Designing a minibinder for the copper chaperone PCu(A)C

Our target is the copper chaperone PCu(A)C from Steroidobacter denitrificans, or possibly one domain of it.

Target sequence: MPGCHAGYDDETRILNPRTTATPPDTVVAAAYMDIVSAHGDRLTGASTPAAERVEIHDSRLHNGVARMRPVQDVELASGRRFVFEPGGMHFMIVGLKQPLAANTRIPFILHFEHAGDISVELVVSAAGAGAVPHTHGDSHSPSAGHSH

Starting minibinder: NKEEEAKELTKEFIELIERLEKGELSEEEAEKYLEEGWKRLIKILKNEKEFSDAMWDAIFAYYMFENAYEKIKKAKNQ

Folding the sequences together gives this model.
Amino acid sequence: MPGCHAGYDDETRILNPRTTATPPDTVVAAAYMDIVSAHGDRLTGASTPAAERVEIHDSRLHNGVARMRPVQDVELASGRRFVFEPGGMHFMIVGLKQPLAANTRIPFILHFEHAGDISVELVVSAAGAGAVPHTHGDSHSPSAGHSH
Amino acid sequence: NKEEEAKELTKEFIELIERLEKGELSEEEAEKYLEEGWKRLIKILKNEKEFSDAMWDAIFAYYMFENAYEKIKKAKNQ
Repeated sequence: MPGCHAGYDDETRILNPRTTATPPDTVVAAAYMDIVSAHGDRLTGASTPAAERVEIHDSRLHNGVARMRPVQDVELASGRRFVFEPGGMHFMIVGLKQPLAANTRIPFILHFEHAGDISVELVVSAAGAGAVPHTHGDSHSPSAGHSH
Repeated sequence: NKEEEAKELTKEFIELIERLEKGELSEEEAEKYLEEGWKRLIKILKNEKEFSDAMWDAIFAYYMFENAYEKIKKAKNQ
């Protein structure tokens, strides 16, 4: 059993924390990840020394209408994988101090009501080089491989 | 004005997503529209301490266009 009480080291898991490289003079960037809270929690915010602030946004593109709104916090249901992805809930990094360069990592701190602060590194991928979070996996290329 | 430009950008990005998914944009055209779209977006956001709903919508629509392009580019594997 762990030390003072029955807390688990794997209480909160952060999966695939990432963002994409930005052009010069960039002031915003989106960040994505999945979060699993074993016993439930509330994500109350995020921060990074690489920018002035981080906001959490809920977004939807439906029937040709795009809408993104800030949210104050996110309820994380016990044991459920909460997905932060393009077209859904995600992080907006605002006031970047310098452009994000591909193949680097930036520190990113998640603020939880119960778990406290959890630090991760966002992997900065080149556009088109890395995993696209939502549609990867089951996508099939419609052009069957016939090349010569 | 910035509010109207943001709304126009949102409409433009959504239309570009539709064209891209229908195969109506070349890779070269999509990259050009991404580059030009980003420049217009950053100009709108420049010197803004807080962004309006229209500005956030434009930011979101841009990222959805980028995401759609990256999915198609990755599927082509070229």

The structures here are computed, and every effect comes from comparing modelled interfaces, not from measurement.

We begin with Tyr63Phe + Lys74Asp, which is predicted to be harmless but no advance. Position 63, on the binder's third helix, loses its hydroxyl and trades contact with the target's Ala29 and Ala30 for contact with Met92. Position 74 has no lasting contact with either charge. The hydroxyl seems dispensable, and the starting design remains the current lead.

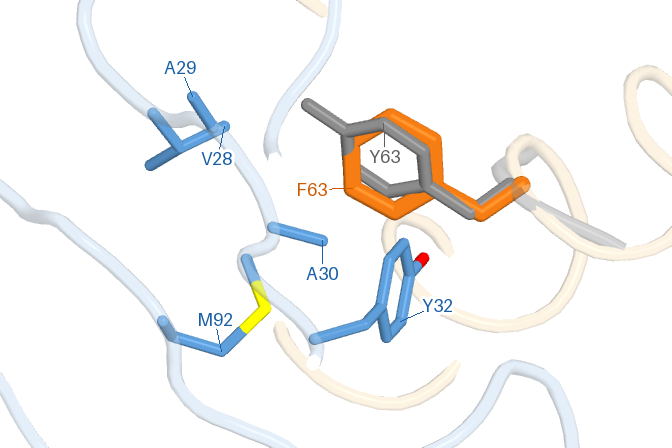
Tyr63Phe near the target's Ala29, Ala30 and Met92, with the old side chain gray, the new one orange and target residues blue. Here and below, any dashes link polar atoms that lie close in one sampled model; the text follows the consensus of the predictions, so the two can differ.

With Ala61Phe + Asn67Ala + Ala75Val, predicted affinity decreases sharply. The binder's Asn67 lies against the target's loop residue Pro86, which the shorter alanine hardly reaches. Position 61 still only grazes the target's Ala66, and position 75 stays out of contact. The binder shifts, gaining a salt bridge from its Asp57 to the target's Arg67, but its Ile14 and Phe60 both lose packing. We cannot pin the damage on any single edit.

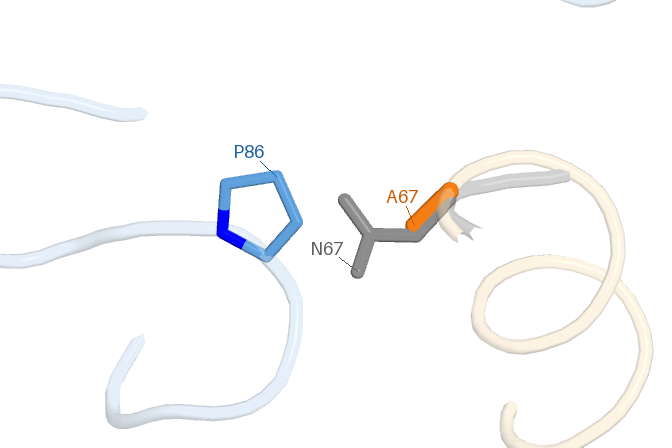
Asn67Ala beside the target's Pro86, with the old binder laid onto the new pose.

Next comes Asp53Pro, and predicted affinity holds steady. The binder's aspartate has no stable contact at this stage, and the proline just brushes the target's Arg69. Proline is often tolerated near the start of a helix, which may apply here, but the current lead stays as it is.

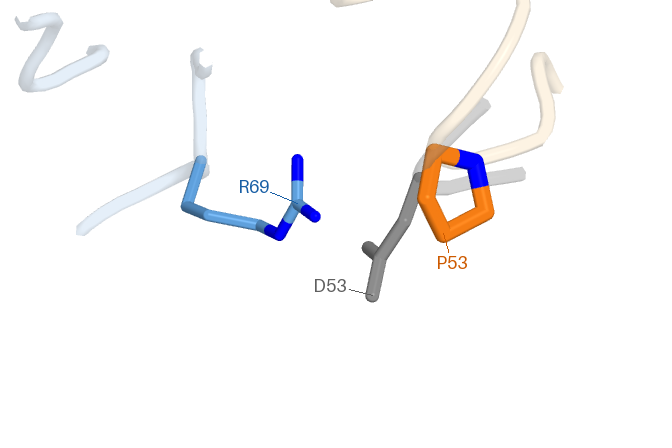
Asp53Pro next to the target's Arg69.

Trp56Met + Met64His + Glu70Tyr underperforms badly in silico. In the current lead, Trp56 covers the target's strand residues His57, Met68 and Met92, the binder's Met64 meets Leu61, Pro86 and Gly87, and its Glu70 meets Ala127. After the edits, the binder cannot be placed reliably, so we have no new contacts to read. Disturbing two hydrophobic contact sites at once is a plausible cause.

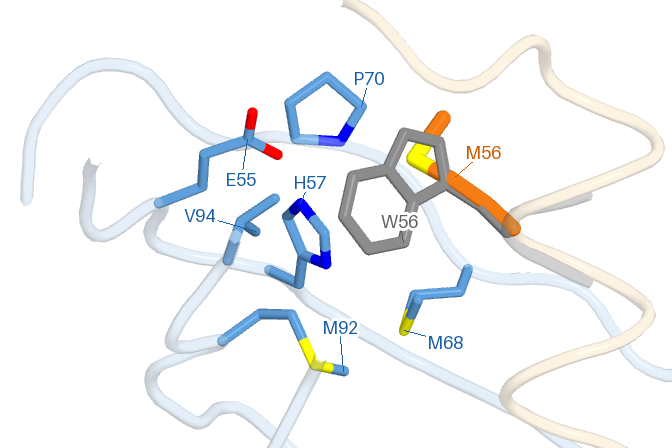
Trp56Met with the target's His57, Met68, Met92 and Val94.

The single edit Phe60Tyr is predicted to be harmful. The binder's Phe60 nestles among the target's Ser59, Arg60, Leu61, Ala66, Arg67, Met68 and Gly87. Tyrosine keeps much of this but lets go of Arg60 and Leu61, while the binder's Ile14 and Met64 also lose packing. I infer that the site fits a plain phenyl ring closely and accommodates an added hydroxyl poorly.

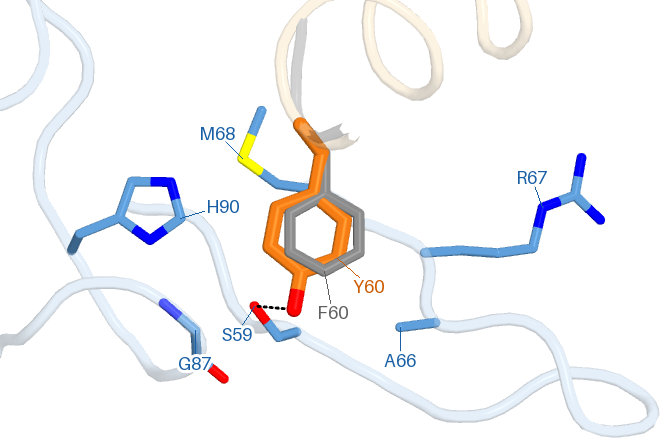
Phe60Tyr among the target's Ser59, Ala66, Arg67, Met68 and Gly87, with the old binder laid onto the new pose.

Now take Tyr63Leu, with which predicted affinity increases. The binder's tyrosine lies on the target's Ala29 and Ala30, whereas leucine spans Ala30 and Met92. Since phenylalanine brought no gain in the earlier pair, removing the hydroxyl is probably not the whole story, and a compact, branched side chain may fit this nonpolar patch better than a ring. Although the binder's Glu70 leaves the target's Ala127, this design becomes the current lead.

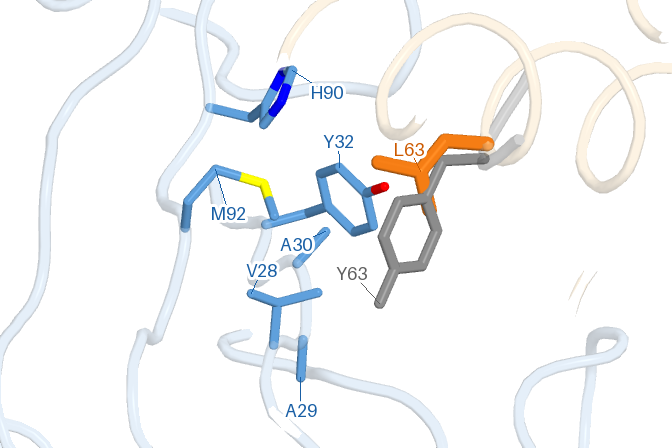
Tyr63Leu near the target's Ala29, Ala30 and Met92.

Glu66Tyr underperforms the current lead in silico. The binder's glutamate only skims the target's Gly128, while tyrosine hydrogen-bonds to that residue's backbone, and the binder's Ile14 picks up the target's Val65. These gains do not explain the result, and they remind us that an extra hydrogen bond is no guarantee of improvement.

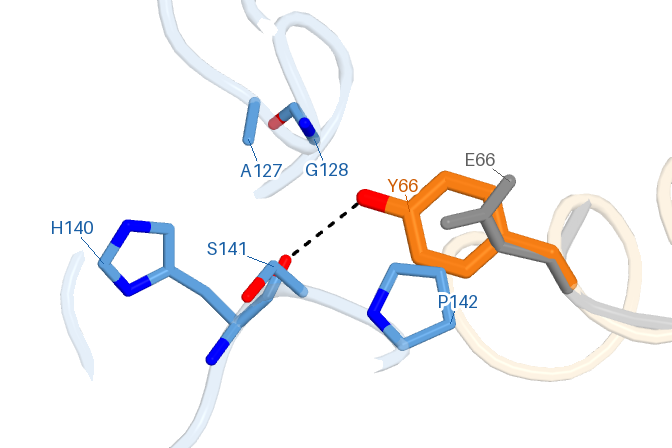
Glu66Tyr near the target's Ala127 and Gly128, with the old binder laid onto the new pose.

For Ile42Ser + Lys49Met + Asp57Glu, predicted affinity decreases. On the binder's second helix, serine gives up the isoleucine's packing against the target's Asp25. In the loop that follows, position 49 loses a backbone hydrogen bond to the target's Arg53. The binder's Asp57 hydrogen-bonds to the backbone of Met68 and pairs with Arg69, and glutamate does neither. The pose moves, and the binder's Asp53, which also pairs with Arg69 in the current lead, lets go. Glutamate may be too long despite having the same charge, though all three edits shed contacts.

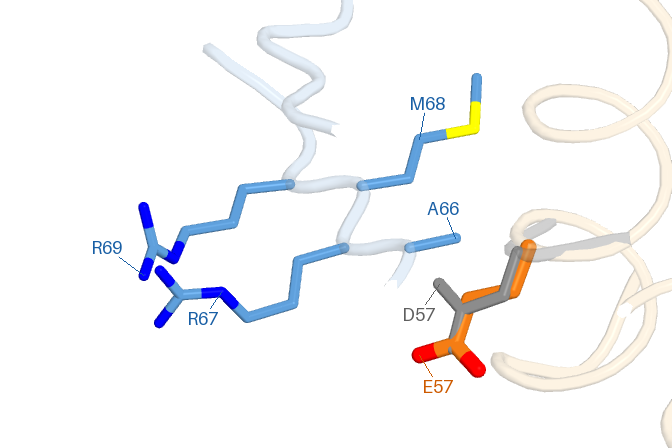
Asp57Glu beside the target's Ala66, Arg67, Met68 and Arg69.

The combination Glu50Asp + Leu63Asn + Glu70Leu is predicted to be harmful. Position 50 remains at the fringe of the target's Arg53. Asparagine at 63 makes only glancing contact with the target's Ala30 and Met92, where leucine sits firmly, and position 70 loosens its hold on Gly128, although the binder's Tyr69 now reaches it. A polar amide on a nonpolar patch is a likely cost, but it is not tested alone.

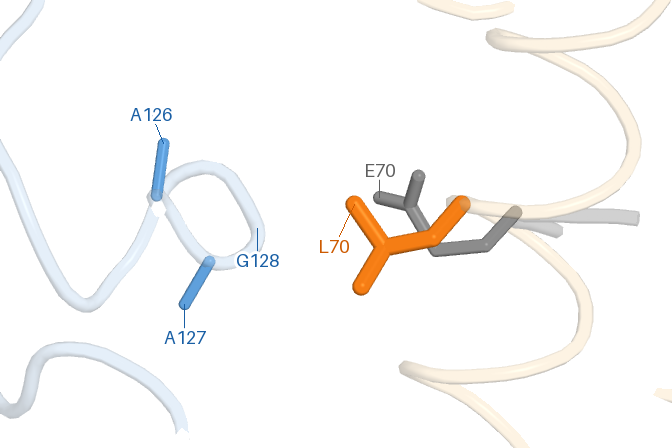
Glu70Leu near the target's Ala126, Ala127 and Gly128.

Tyr62Asn + Glu66Asp performs on a par with the current lead in silico. Position 62 has no steady partner before or after, and the shorter acid at 66 settles closer against the target's Gly128. The binder's Ile42 and Leu45 also gain contact with the target's Thr26 and Val28. None of this adds up to an advantage, so the edits are not kept.

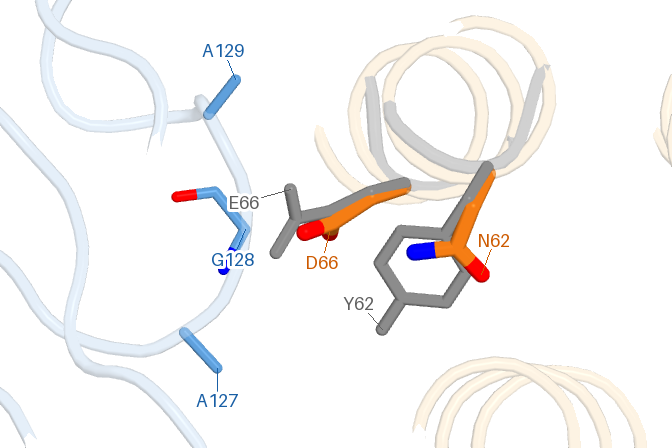
Glu66Asp and Tyr62Asn, with the target's Ala127, Gly128 and Ala129 and the old binder laid onto the new pose.

Predicted affinity decreases steeply with Glu35Arg + Phe60Leu + Leu63Arg. Position 35 stays clear of the target. Leucine at 60 cannot match the ring's reach to the target's Arg60, Leu61 and Gly87, and arginine at 63 scarcely meets Ala30 and Met92. In the shifted pose, the binder's Met64 leaves Pro86 and Gly87, and its Glu50 approaches the like-charged Glu55 of the target. The poorer packing at 60 and 63 is the probable cause.

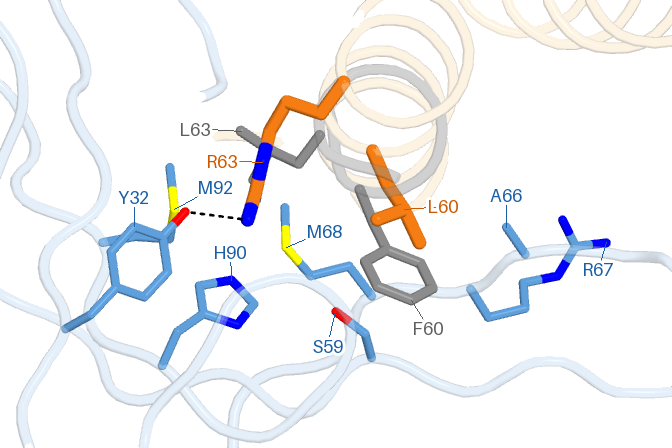
Phe60Leu and Leu63Arg, with the target's Ser59, Ala66, Arg67, Met68 and Met92.

Ile42Met + Phe51Tyr + Ile59Val outperforms the current lead in silico. Position 42 moves from the target's Asp25 to Thr26, while Tyr51 keeps the old ring's contacts with Val28 and Val94, and Val59 still rests on Met68. As the pose adjusts, the binder's Trp38 gains a hydrogen bond to Thr26 and its Leu45 packs against Val28, though its Leu63 slips off Met92. The second helix may now sit better along this stretch of the target. We cannot divide the credit, and all three edits enter the current lead.

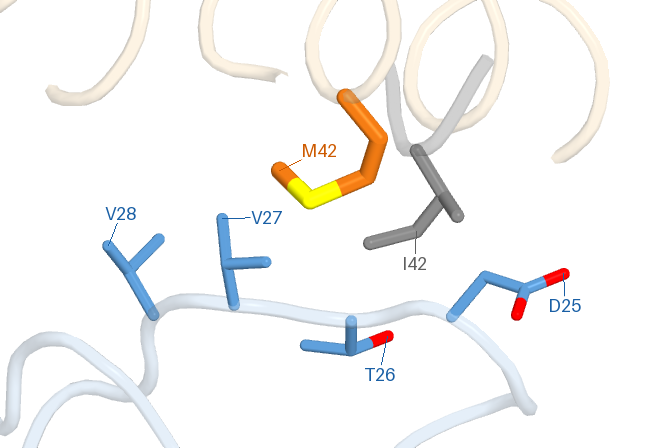
Ile42Met alongside the target's Asp25, Thr26, Val27 and Val28.

Trp56Phe + Glu70Gln is predicted to be very harmful. The binder's Trp56 now spans the target's His57, Met68, Met92 and Val94, but phenylalanine reaches only the first two, and the pose changes. Glutamine at 70 gives up just a faint contact with the target's Gly128. That points to the smaller ring as the main problem, without proving it.

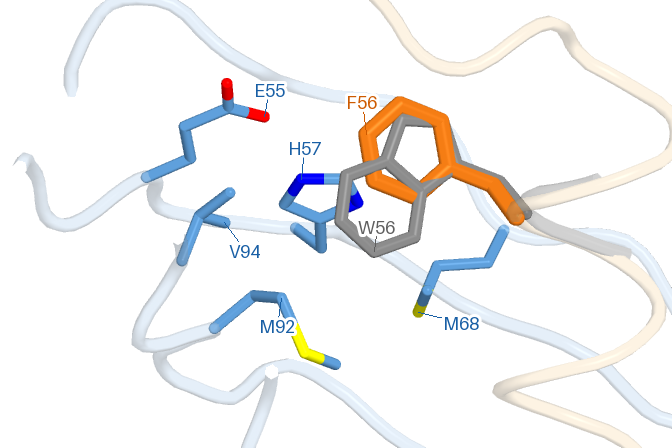
Trp56Phe facing the target's His57, Met68, Met92 and Val94.

With Phe60Asp, predicted affinity decreases. Aspartate finds hydrogen bonds to the target's Ser59 and the backbone of Arg67, but of the ring's broad packing only Met68 remains. The binder moves, and both its Ile14 and its Met64 come away from the target's Leu61. Polar bonds apparently cannot replace a ring that fills this site.

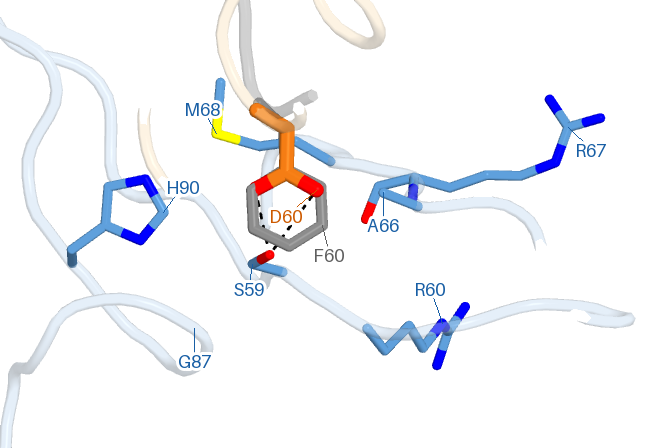
Phe60Asp among the target's Ser59, Arg67 and Met68.

Asp57Gln underperforms by a wide margin in silico. Glutamine preserves the hydrogen bond to the backbone of the target's Met68, but loses the salt bridge to Arg69 and the packing on Ala66. The pose shifts, and the binder's Asp53 loses its own bridge to Arg69. Together with the earlier glutamate design, this suggests that position 57 needs both a negative charge and a short reach.

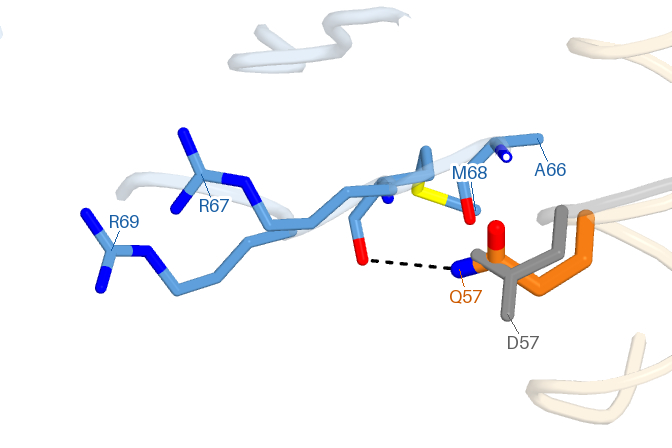
Asp57Gln beside the target's Ala66, Arg67, Met68 and Arg69.

The pair Glu35Arg + Tyr62Leu is predicted to be helpful. Neither binder position makes steady contact with the target, before or after. Yet the pose changes: the binder's Leu34 and Glu66 reach the target's Ala129, and its Leu63 regains Met92, while its Leu45 leaves Val27. The effect seems indirect, perhaps arising from how the helices sit together, and the contacts do not tell us which edit matters. Both are carried into the current lead.

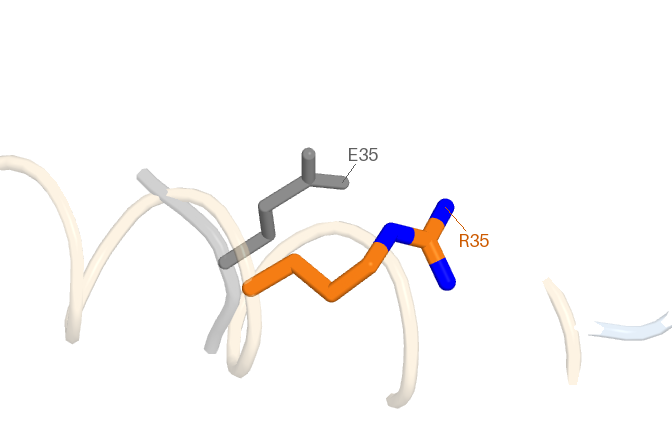
Glu35Arg, with no target residue close enough to be drawn.

Phe60Gln + Met64Tyr brings a large decrease in predicted affinity. Glutamine retains only the target's Ala66, Arg67 and Met68 from the ring's site. Tyrosine at 64 abandons Pro86 and Gly87 and merely grazes Ala66. The binder shifts, and its Ile14, Leu34 and Trp38 all lose packing. Every replacement of Phe60 so far has narrowed its packing, but here the bulkier residue at 64 may share the blame.

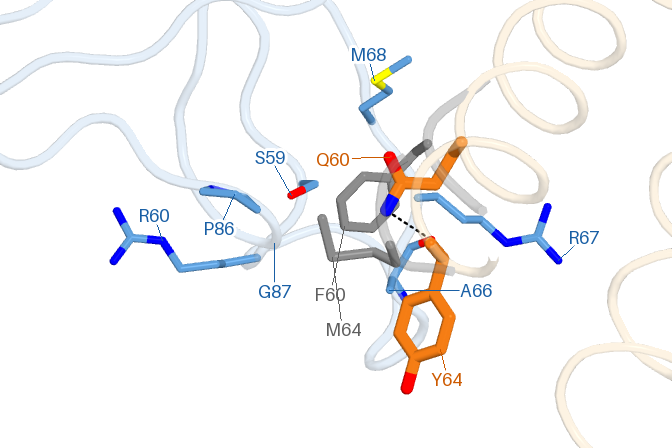
Phe60Gln and Met64Tyr, with the target's Ala66, Arg67, Met68, Pro86 and Gly87.

Leu45Val is predicted to be harmless. The shorter side chain no longer reaches the target's Val28, and the binder's Tyr51 loses that contact too. These contacts evidently contribute little on their own, but there is no gain, and the current lead keeps its leucine.

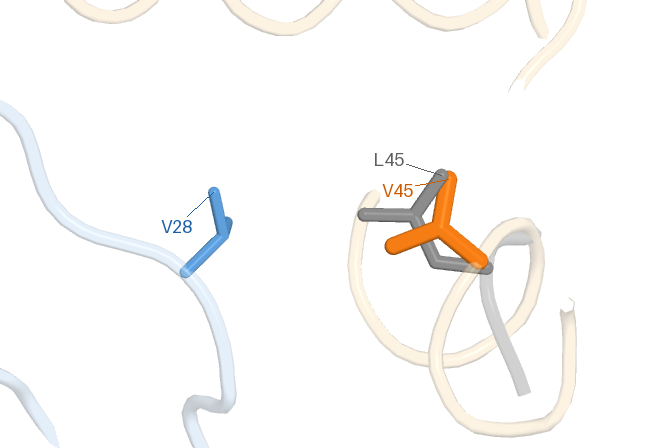
Leu45Val near the target's Val28.

Trp56Ser underperforms severely in silico. Where the binder's tryptophan covers the target's His57, Met68, Met92 and Val94, serine only brushes Met68. The pose shifts, and the binder's Leu34, Trp38 and Leu45 lose packing as well. This edit stands alone, so it supports what the methionine and phenylalanine designs suggested: the large indole probably helps seat the whole binder.

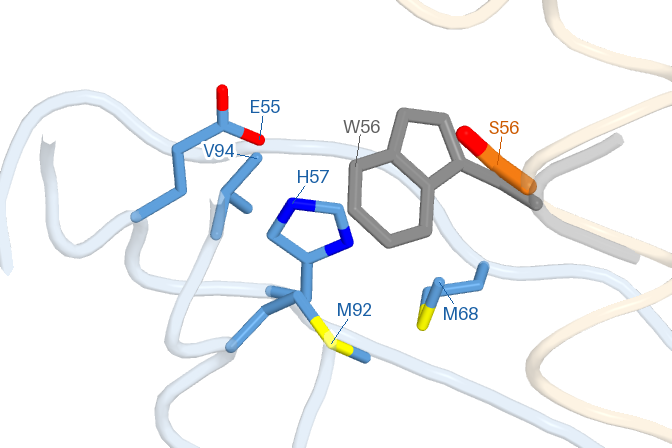
Trp56Ser facing the target's His57, Met68, Met92 and Val94.

The best design overall therefore carries Glu35Arg + Ile42Met + Phe51Tyr + Ile59Val + Tyr62Leu + Tyr63Leu. It far outperforms the start in silico, and its interface is predicted with confidence.

Final minibinder: NKEEEAKELTKEFIELIERLEKGELSEEEAEKYLREGWKRLMKILKNEKEYSDAMWDAVFALLMFENAYEKIKKAKNQ

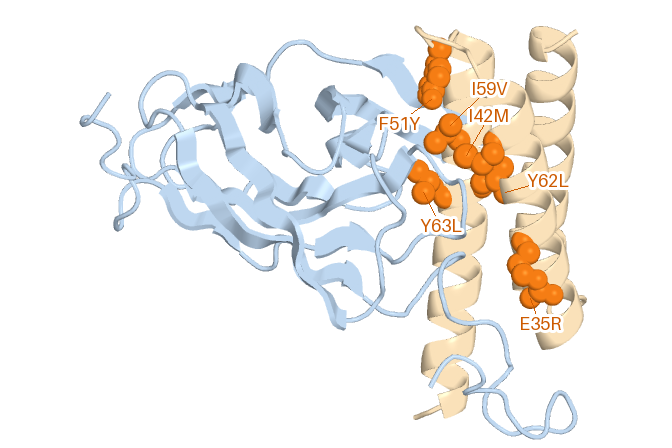
The whole final complex, with the target pale blue, the binder pale orange and side chains that differ from the start as orange spheres.

So what does this target want? The predictions favor an interface carried by the binder's third helix. They favor tryptophan at 56, across the target's His57, Met68, Met92 and Val94, and phenylalanine at 60, between the target's Ser59 to Leu61 and Ala66 to Met68. They favor a short acid at 57, which in the final model pairs with the target's Arg67 and Arg69 and bonds to the backbone of Met68, and leucine at 63, against Ala30 and Met92.

Around that core, on evidence from combined edits, the predictions favor keeping the binder's Met64 and Asn67 against the target's Pro86. They also favor Met42, Tyr51 and Val59 as a set for nonpolar packing, and Arg35 with Leu62 away from the interface. What they argue against is a smaller side chain at 56, a hydroxyl or a nonaromatic residue at 60, a longer or neutral residue at 57, tyrosine at 66, and probably a polar or charged residue at 63. In these models, new hydrogen bonds do not make up for lost packing at the core.